Side-chain replacements in an antibody against an Abyssicoccus albus protein

The target is a putative small secreted protein from Abyssicoccus albus.

Target sequence: MNKKWIIIGSTVLASLLLTRSVATFIDQEQNELHAFKALKKVKAEFSEYTDAYIIYKTEKESHLGVTQKIYTGEISTDSKRYLFKVNATTLEIISITEQ

Starting antibody Fv, numbered sequentially along each chain: VH: QVQLQQSGPGLVKPSGTLSLTCAVSGAPINDFFLYSWVRQSPGRGLEWIGGIYADGSASYSPSLKSRVTMSVDQPKNQFSLHLTSVTAADTAVYYCARKLFSSHYWGQGTLVTVSS VL: DIQLTQSPSSLSVSVGDRVTITCRASQAIYKGLAWYQQKPGKAPKLLLYAADSLESGVPSRFSGSGSGTDFTLTISSLQPEDFATYYCQHEGQPGFFGGGTKVEIK

Predicted complex (target, then binder):
Amino acid sequence: MNKKWIIIGSTVLASLLLTRSVATFIDQEQNELHAFKALKKVKAEFSEYTDAYIIYKTEKESHLGVTQKIYTGEISTDSKRYLFKVNATTLEIISITEQ
Amino acid sequence: QVQLQQSGPGLVKPSGTLSLTCAVSGAPINDFFLYSWVRQSPGRGLEWIGGIYADGSASYSPSLKSRVTMSVDQPKNQFSLHLTSVTAADTAVYYCARKLFSSHYWGQGTLVTVSS
Amino acid sequence: DIQLTQSPSSLSVSVGDRVTITCRASQAIYKGLAWYQQKPGKAPKLLLYAADSLESGVPSRFSGSGSGTDFTLTISSLQPEDFATYYCQHEGQPGFFGGGTKVEIK
């Protein structure tokens, strides 16, 4: 029986769990910041808007046999709501479509 | 770790101004996050008050818009709420928050009582 | 502006029960909806974002679904620590909350 490794293992496990939690948080913020940049590009196409949001998790969409990652979201004016799609790699606006 | 620390008086006289400050530690205030305020009257649900970005652009709840302002002090790494012409209906626990989609940090909450 | 209507306003349930809470948006929204848990005297805690994405550290018994106007939060098997009030919120601005659903011990 090796009580020494149990104590060391518990300490290492606690340190690894803390490190993993911090690393997960940093990765999550970077992904969200990337989506925020895409949202800013869409907002810049509107002189006025009343509501805007983006789904920061990407979706895969095939176009002419090429699969690309996209951000999808919505932006609204007083009278109309638009669904937008942005290429998640290039941050180019793919479409802005009135709903 | 990012932490939000609230400060401000817990008692405000009717017709006065409610003023609260939220100090951010562990990260600088920047253009990406929405710095927001939410309140909750005793025994009631959450009420969104408004939010402000570091550049000063703000959105306020329509029901409070005429009485509310928010500001950001980037040198002090703080953001603030001001609500004028308060009544007993403004008695609530006030929370500050920093959000970017799923990244949410909340202040500890401040009970503000509006009473003579 | 997007108004949110939660139902039911309260539930009386037992440990192990499956709990379903609904949130209806006044206009169709894609997936711009978050779910929070709040216990007395505490700030709200984010559970789900983008309608169905689980926040880090949230148990897998919590799940979300929906797009358009009708959204649900499901707790597959209620645990003692899940007795709380639950809120939905629109992820845009104004970020209005639903009225809340209080989940209580039967």

All structures and changes in binding described here are predictions, not measurements.

1. Light-chain K31Y is predicted to destabilize the complex. In the starting design, which is the first reference, this CDR-L1 lysine rests against target Ile55. The variant has no reliable pose, so a poor fit for the rigid ring is only an inference.

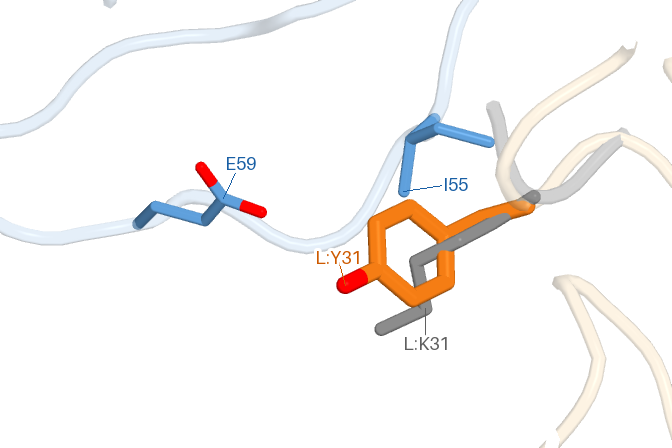
Light-chain K31Y overlaid on the reference pose near target Ile55 and Glu59, with the old side chain gray, the new one orange and target residues blue. Throughout, dashed lines are the polar contacts of just the one model drawn; the description keeps to bonds found in a majority of the models.

2. Heavy-chain S102N leaves predicted stability about unchanged. The CDR-H3 serine has no steady partner, whereas asparagine hydrogen-bonds to target Tyr56. Light-chain Lys31 meanwhile loses target Ile55, perhaps offsetting the gain. Serine stays.

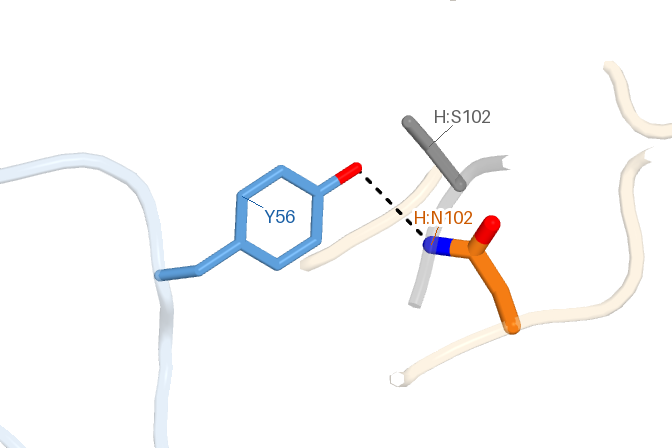
Heavy-chain S102N near target Tyr56, with the reference overlaid on the new pose.

3. Light-chain Y30K comes out behind in the prediction. The CDR-L1 tyrosine lies against target Ile55, Thr72, Glu74 and Leu83, hydrogen-bonds to Glu59, and makes backbone hydrogen bonds with Tyr53 and Glu74. Lysine yields no dependable pose, suggesting that a charge suited to the glutamates cannot replace the broad ring.

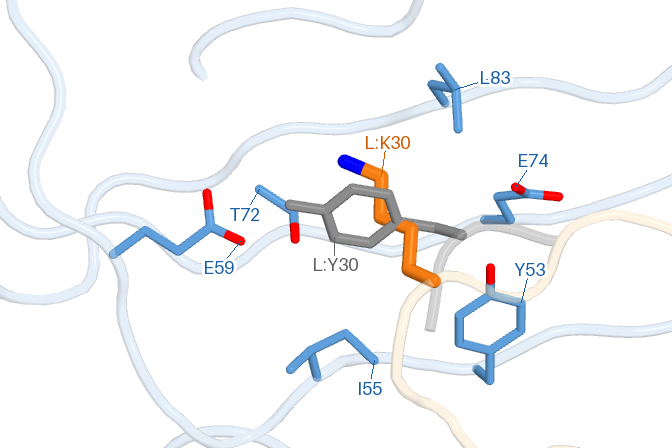
Light-chain Y30K with target Tyr53, Ile55, Glu59, Thr72, Glu74 and Leu83.

4. Heavy-chain Y105F makes little difference to the prediction. This CDR-H3 tyrosine only grazes target Phe25, and phenylalanine keeps no consistent contact. The hydroxyl seems dispensable, but the reference stands.

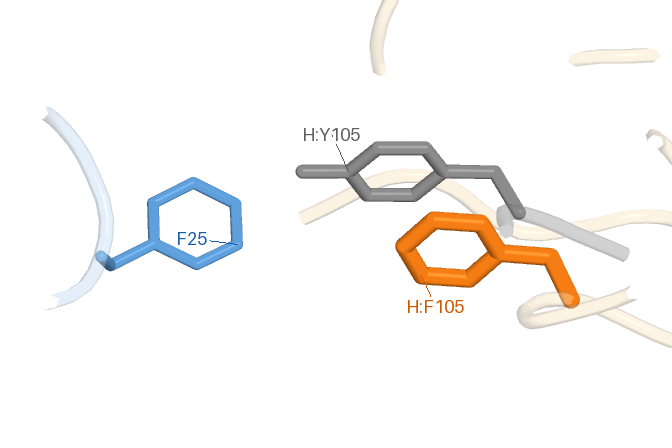
Heavy-chain Y105F near target Phe25.

5. Light-chain G92D comes out level in the prediction and is not kept. The CDR-L3 glycine skims target Asp51, Ala52 and Tyr53. Aspartate forms a salt bridge with target Lys43 but approaches the like charge of Asp51, and the two effects may cancel. The pose also shifts, adding packing elsewhere while costing light-chain Tyr30 several contacts.

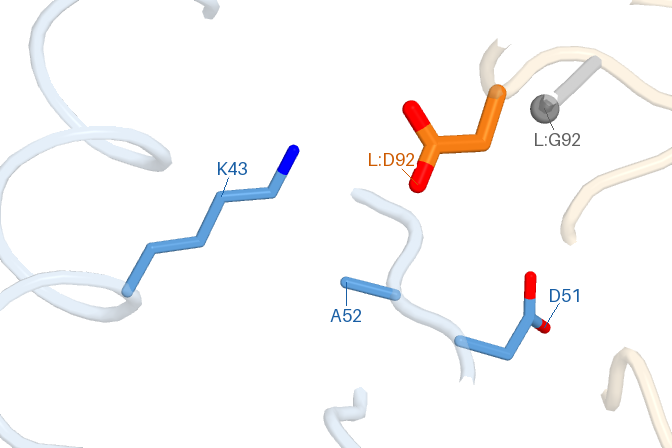
Light-chain G92D near target Lys43, Asp51 and Ala52, with the reference overlaid on the new pose.

6. Heavy-chain S102A is predicted to destabilize the complex. Serine has no steady contact to lose, and the alanine variant's pose is uncertain, so contacts offer no explanation. Since asparagine is tolerated, a polar group may matter here.

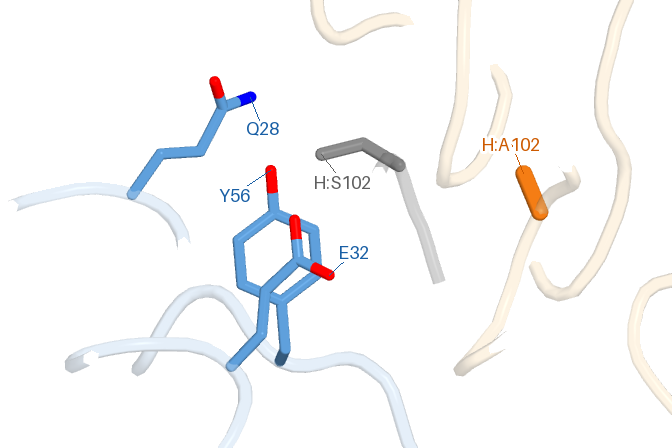
Heavy-chain S102A overlaid on the reference pose near target Gln28, Glu32 and Tyr56.

7. With light-chain Q93L, predicted stability hardly moves. Both residues make a backbone hydrogen bond with target Asp51, which plausibly explains why this CDR-L3 position tolerates the exchange. Glutamine remains.

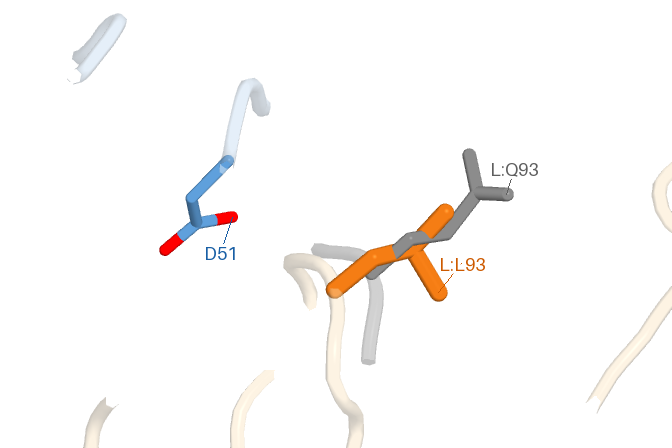
Light-chain Q93L beside target Asp51.

8. Light-chain K31W falls far behind in the prediction. The lysine that meets target Ile55 again gives way to a ring, and again no trustworthy pose emerges. The penalty exceeds that of tyrosine, which is consistent with limited room, though the lost charge may contribute.

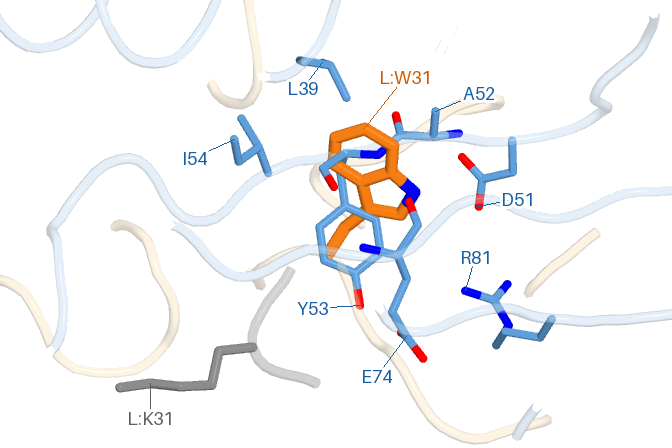
Light-chain K31W overlaid on the reference pose, with target residues including Asp51, Tyr53, Ile54 and Glu74.

9. Heavy-chain R98T is predicted to stabilize the complex greatly and gives the new reference. Arginine, at the base of CDR-H3, forms a salt bridge with target Glu29, while threonine has no steady contact. The benefit presumably comes from the accompanying shift in pose: heavy-chain Lys99 pairs with target Glu32, heavy-chain Phe32 packs against that same glutamate, and heavy-chain Tyr53 reaches target Phe36. Heavy-chain Leu100 and Phe101 give up some helix contacts.

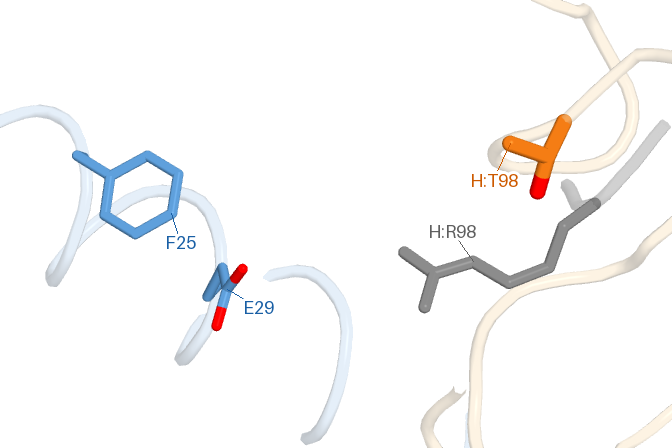
Heavy-chain R98T near target Phe25 and Glu29.

10. Heavy-chain F32N comes out far behind in the prediction. The CDR-H1 phenylalanine covers Glu32, Leu33 and Phe36 on the target helix. Asparagine retains only the last two, and the salt bridge from heavy-chain Lys99 disappears. A small amide is probably a poor cover for this largely nonpolar patch.

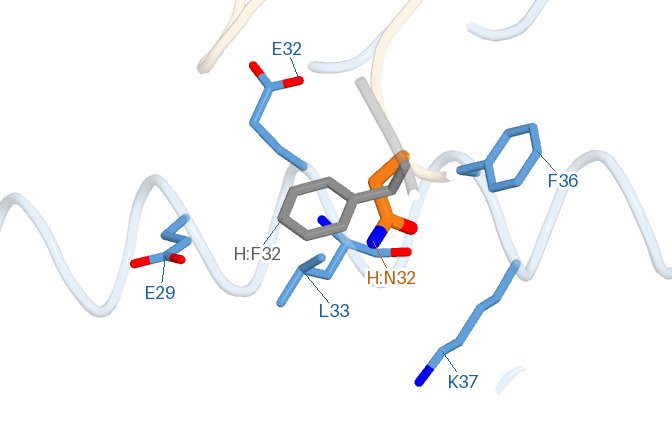
Heavy-chain F32N with target Glu29, Glu32, Leu33, Phe36 and Lys37.

11. Heavy-chain N30S is predicted to destabilize the complex severely. Neither residue touches the target consistently, yet heavy-chain Phe32 and Lys99 both lose target Glu32, and heavy-chain Leu100 leaves target Tyr56. Asparagine may support the shape of CDR-H1, but direct contacts cannot account for the result.

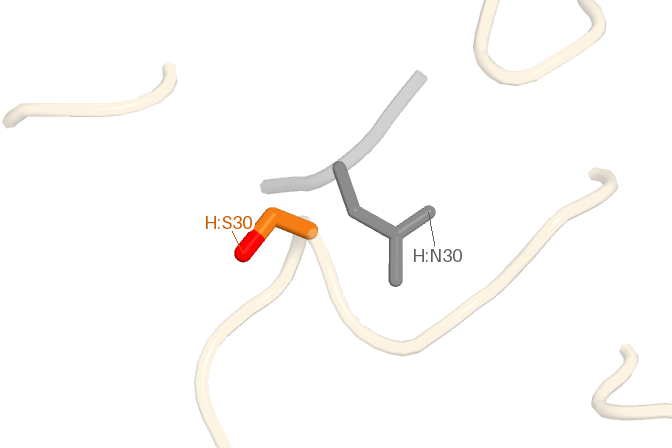
Heavy-chain N30S, with no target residue close enough to be drawn.

12. For heavy-chain F101Y, the prediction is a less stable complex. The CDR-H3 phenylalanine nestles against target Leu39, Tyr53 and Tyr56, whereas tyrosine merely brushes Glu32. The added hydroxyl is probably unwelcome in that hydrophobic site.

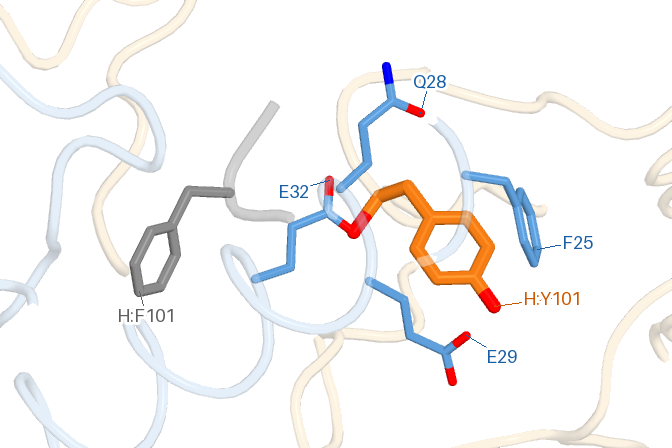
Heavy-chain F101Y near target Phe25, Gln28, Glu29 and Glu32, with the reference overlaid on the new pose.

13. Light-chain G92N lands far behind in the prediction. Glycine lightly touches target Asp51 and Tyr53, and the variant has no reliable pose. Aspartate was tolerated in the earlier reference, so size alone is an unlikely explanation. Asparagine may crowd this newer pose without a compensating salt bridge.

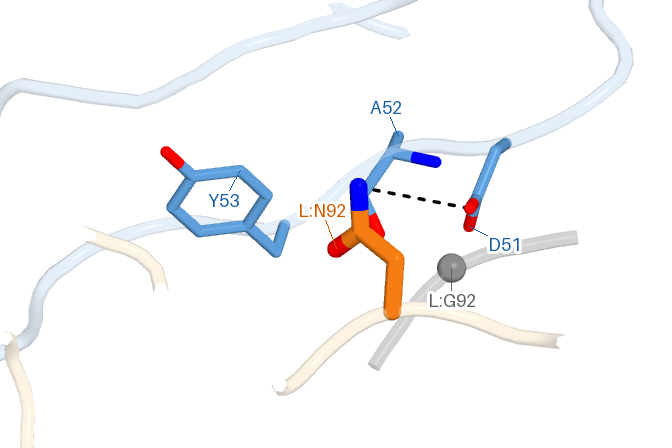
Light-chain G92N beside target Asp51, Ala52 and Tyr53.

14. Heavy-chain F33I + light-chain E55Q + light-chain Q93D is predicted to stabilize the complex, and all three replacements enter the reference. In CDR-H1, isoleucine packs against target Phe36, where phenylalanine only skirted Glu29 and Glu32. Light-chain position 55, in CDR-L2, has no steady contact before or after. Light-chain Asp93 trades the backbone bond with target Asp51 for a salt bridge to Lys43, a hydrogen bond to target Tyr49 and a bond between its backbone and that of Ala52. The pose shifts, bringing heavy-chain Asp31 and Phe32 to target Lys40. The aspartate looks well matched, but no single replacement can be credited.

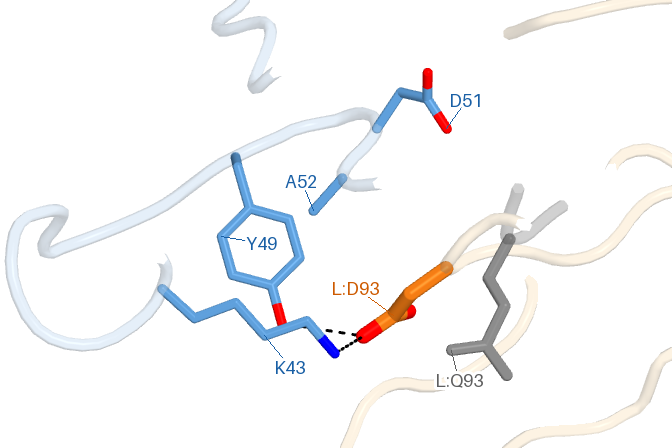
Light-chain Q93D with target Lys43, Tyr49, Asp51 and Ala52.

15. Heavy-chain L100F has no appreciable effect on predicted stability. Both side chains at this CDR-H3 position only graze target Phe36, so the ring seems to add little, despite new contacts from its neighbors to target Glu29 and Glu32. Leucine is retained.

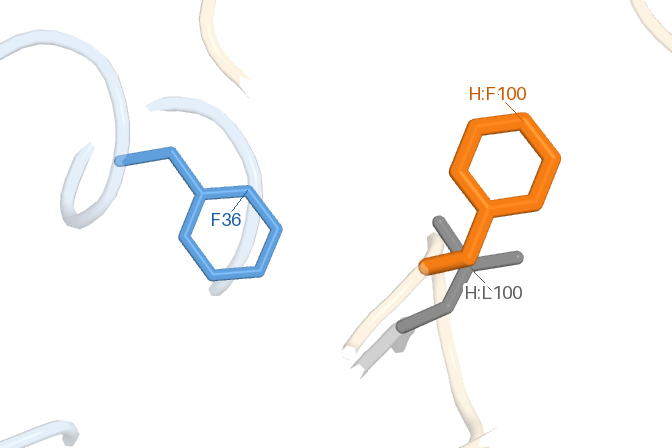
Heavy-chain L100F near target Phe36.

16. Heavy-chain T98R comes out ahead in the prediction and is carried forward. Threonine has no steady partner, while the restored arginine recovers its salt bridge with target Glu29. Heavy-chain Leu100 gains packing against target Glu29 and Glu32, and heavy-chain Phe101 a backbone hydrogen bond with Glu32, although heavy-chain Phe32 and Lys99 leave target Phe36. Set beside round 9, this suggests that the arginine's value depends on the surrounding sequence and pose.

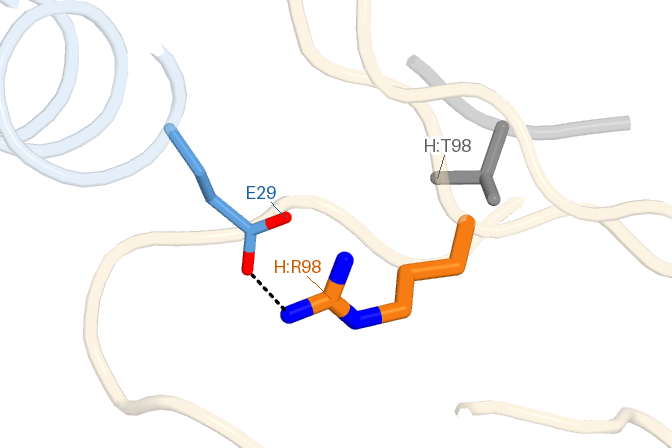
Heavy-chain T98R beside target Glu29.

17. Heavy-chain Y53F + heavy-chain F101K + light-chain Y49N is predicted to destabilize the complex sharply. Without its hydroxyl, heavy-chain residue 53 in CDR-H2 loses a hydrogen bond to target Lys43 and moves from Lys40 and Lys43 to Phe36. Lysine at heavy-chain 101 still meets target Glu32 and Tyr56, bonding to the latter's backbone, but lacks the ring's packing against Phe36 and Ile54. In the light-chain framework, asparagine loses the tyrosine's hydrogen bond to target Gln28 and only skims Tyr56. Each loss could matter, and their shares cannot be separated.

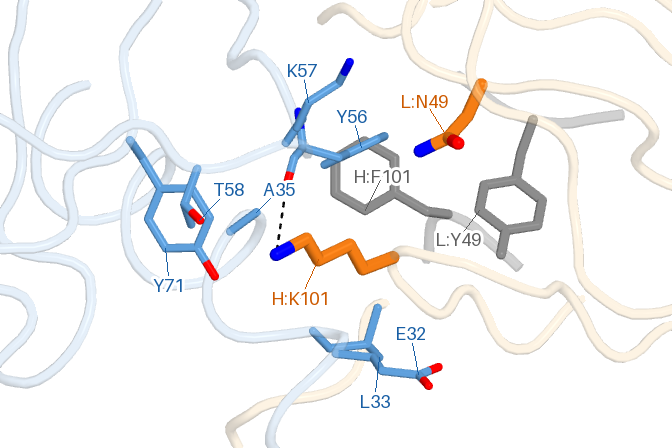
Heavy-chain F101K + light-chain Y49N, with target residues including Glu32, Leu33, Ala35 and Tyr56.

The best design is the reference from round 16, which comes out far ahead of the start in the prediction and has a confidently modelled interface. With Arg98 restored, it differs from the start only by heavy-chain F33I + light-chain E55Q + light-chain Q93D.

Final sequence: VH: QVQLQQSGPGLVKPSGTLSLTCAVSGAPINDFILYSWVRQSPGRGLEWIGGIYADGSASYSPSLKSRVTMSVDQPKNQFSLHLTSVTAADTAVYYCARKLFSSHYWGQGTLVTVSS VL: DIQLTQSPSSLSVSVGDRVTITCRASQAIYKGLAWYQQKPGKAPKLLLYAADSLQSGVPSRFSGSGSGTDFTLTISSLQPEDFATYYCQHEGDPGFFGGGTKVEIK

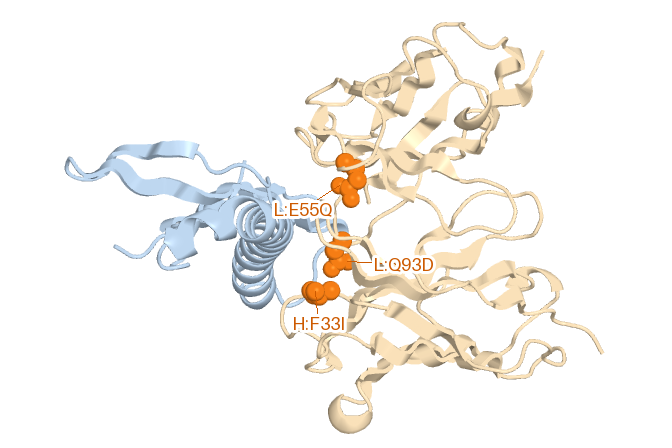
The whole final complex, with the target pale blue, the antibody pale orange and side chains that differ from the start as orange spheres.

Against this target, the predictions favor nonpolar cover for Leu33, Phe36, Ile54 and Tyr56, supplied by heavy-chain Ile33, Leu100 and Phe101. They also favor keeping the rings of heavy-chain Phe32 and light-chain Tyr30, which finally rest against target Lys37 and Ile55 respectively.

Around that core, the favored design matches charges and hydrogen bonds. Heavy-chain Arg98 pairs with target Glu29, an advantage only in the later setting, while heavy-chain Asp55 and light-chain Asp93 pair with target Lys40 and Lys43. Polar heavy-chain Ser102 and Ser103 bond to target Gln28, Glu29 and Glu32. Heavy-chain Tyr53, light-chain Tyr49 and light-chain His90 add bonds to target Lys43, Gln28 and Asp51 respectively, although their individual worth is untested.

The predictions disfavor large aromatics at light-chain 31, lysine at light-chain 30, asparagine at light-chain 92 or heavy-chain 32, tyrosine at heavy-chain 101 and alanine at heavy-chain 102. They also favor leaving heavy-chain Asn30 in place, even though it makes no steady contact with the target.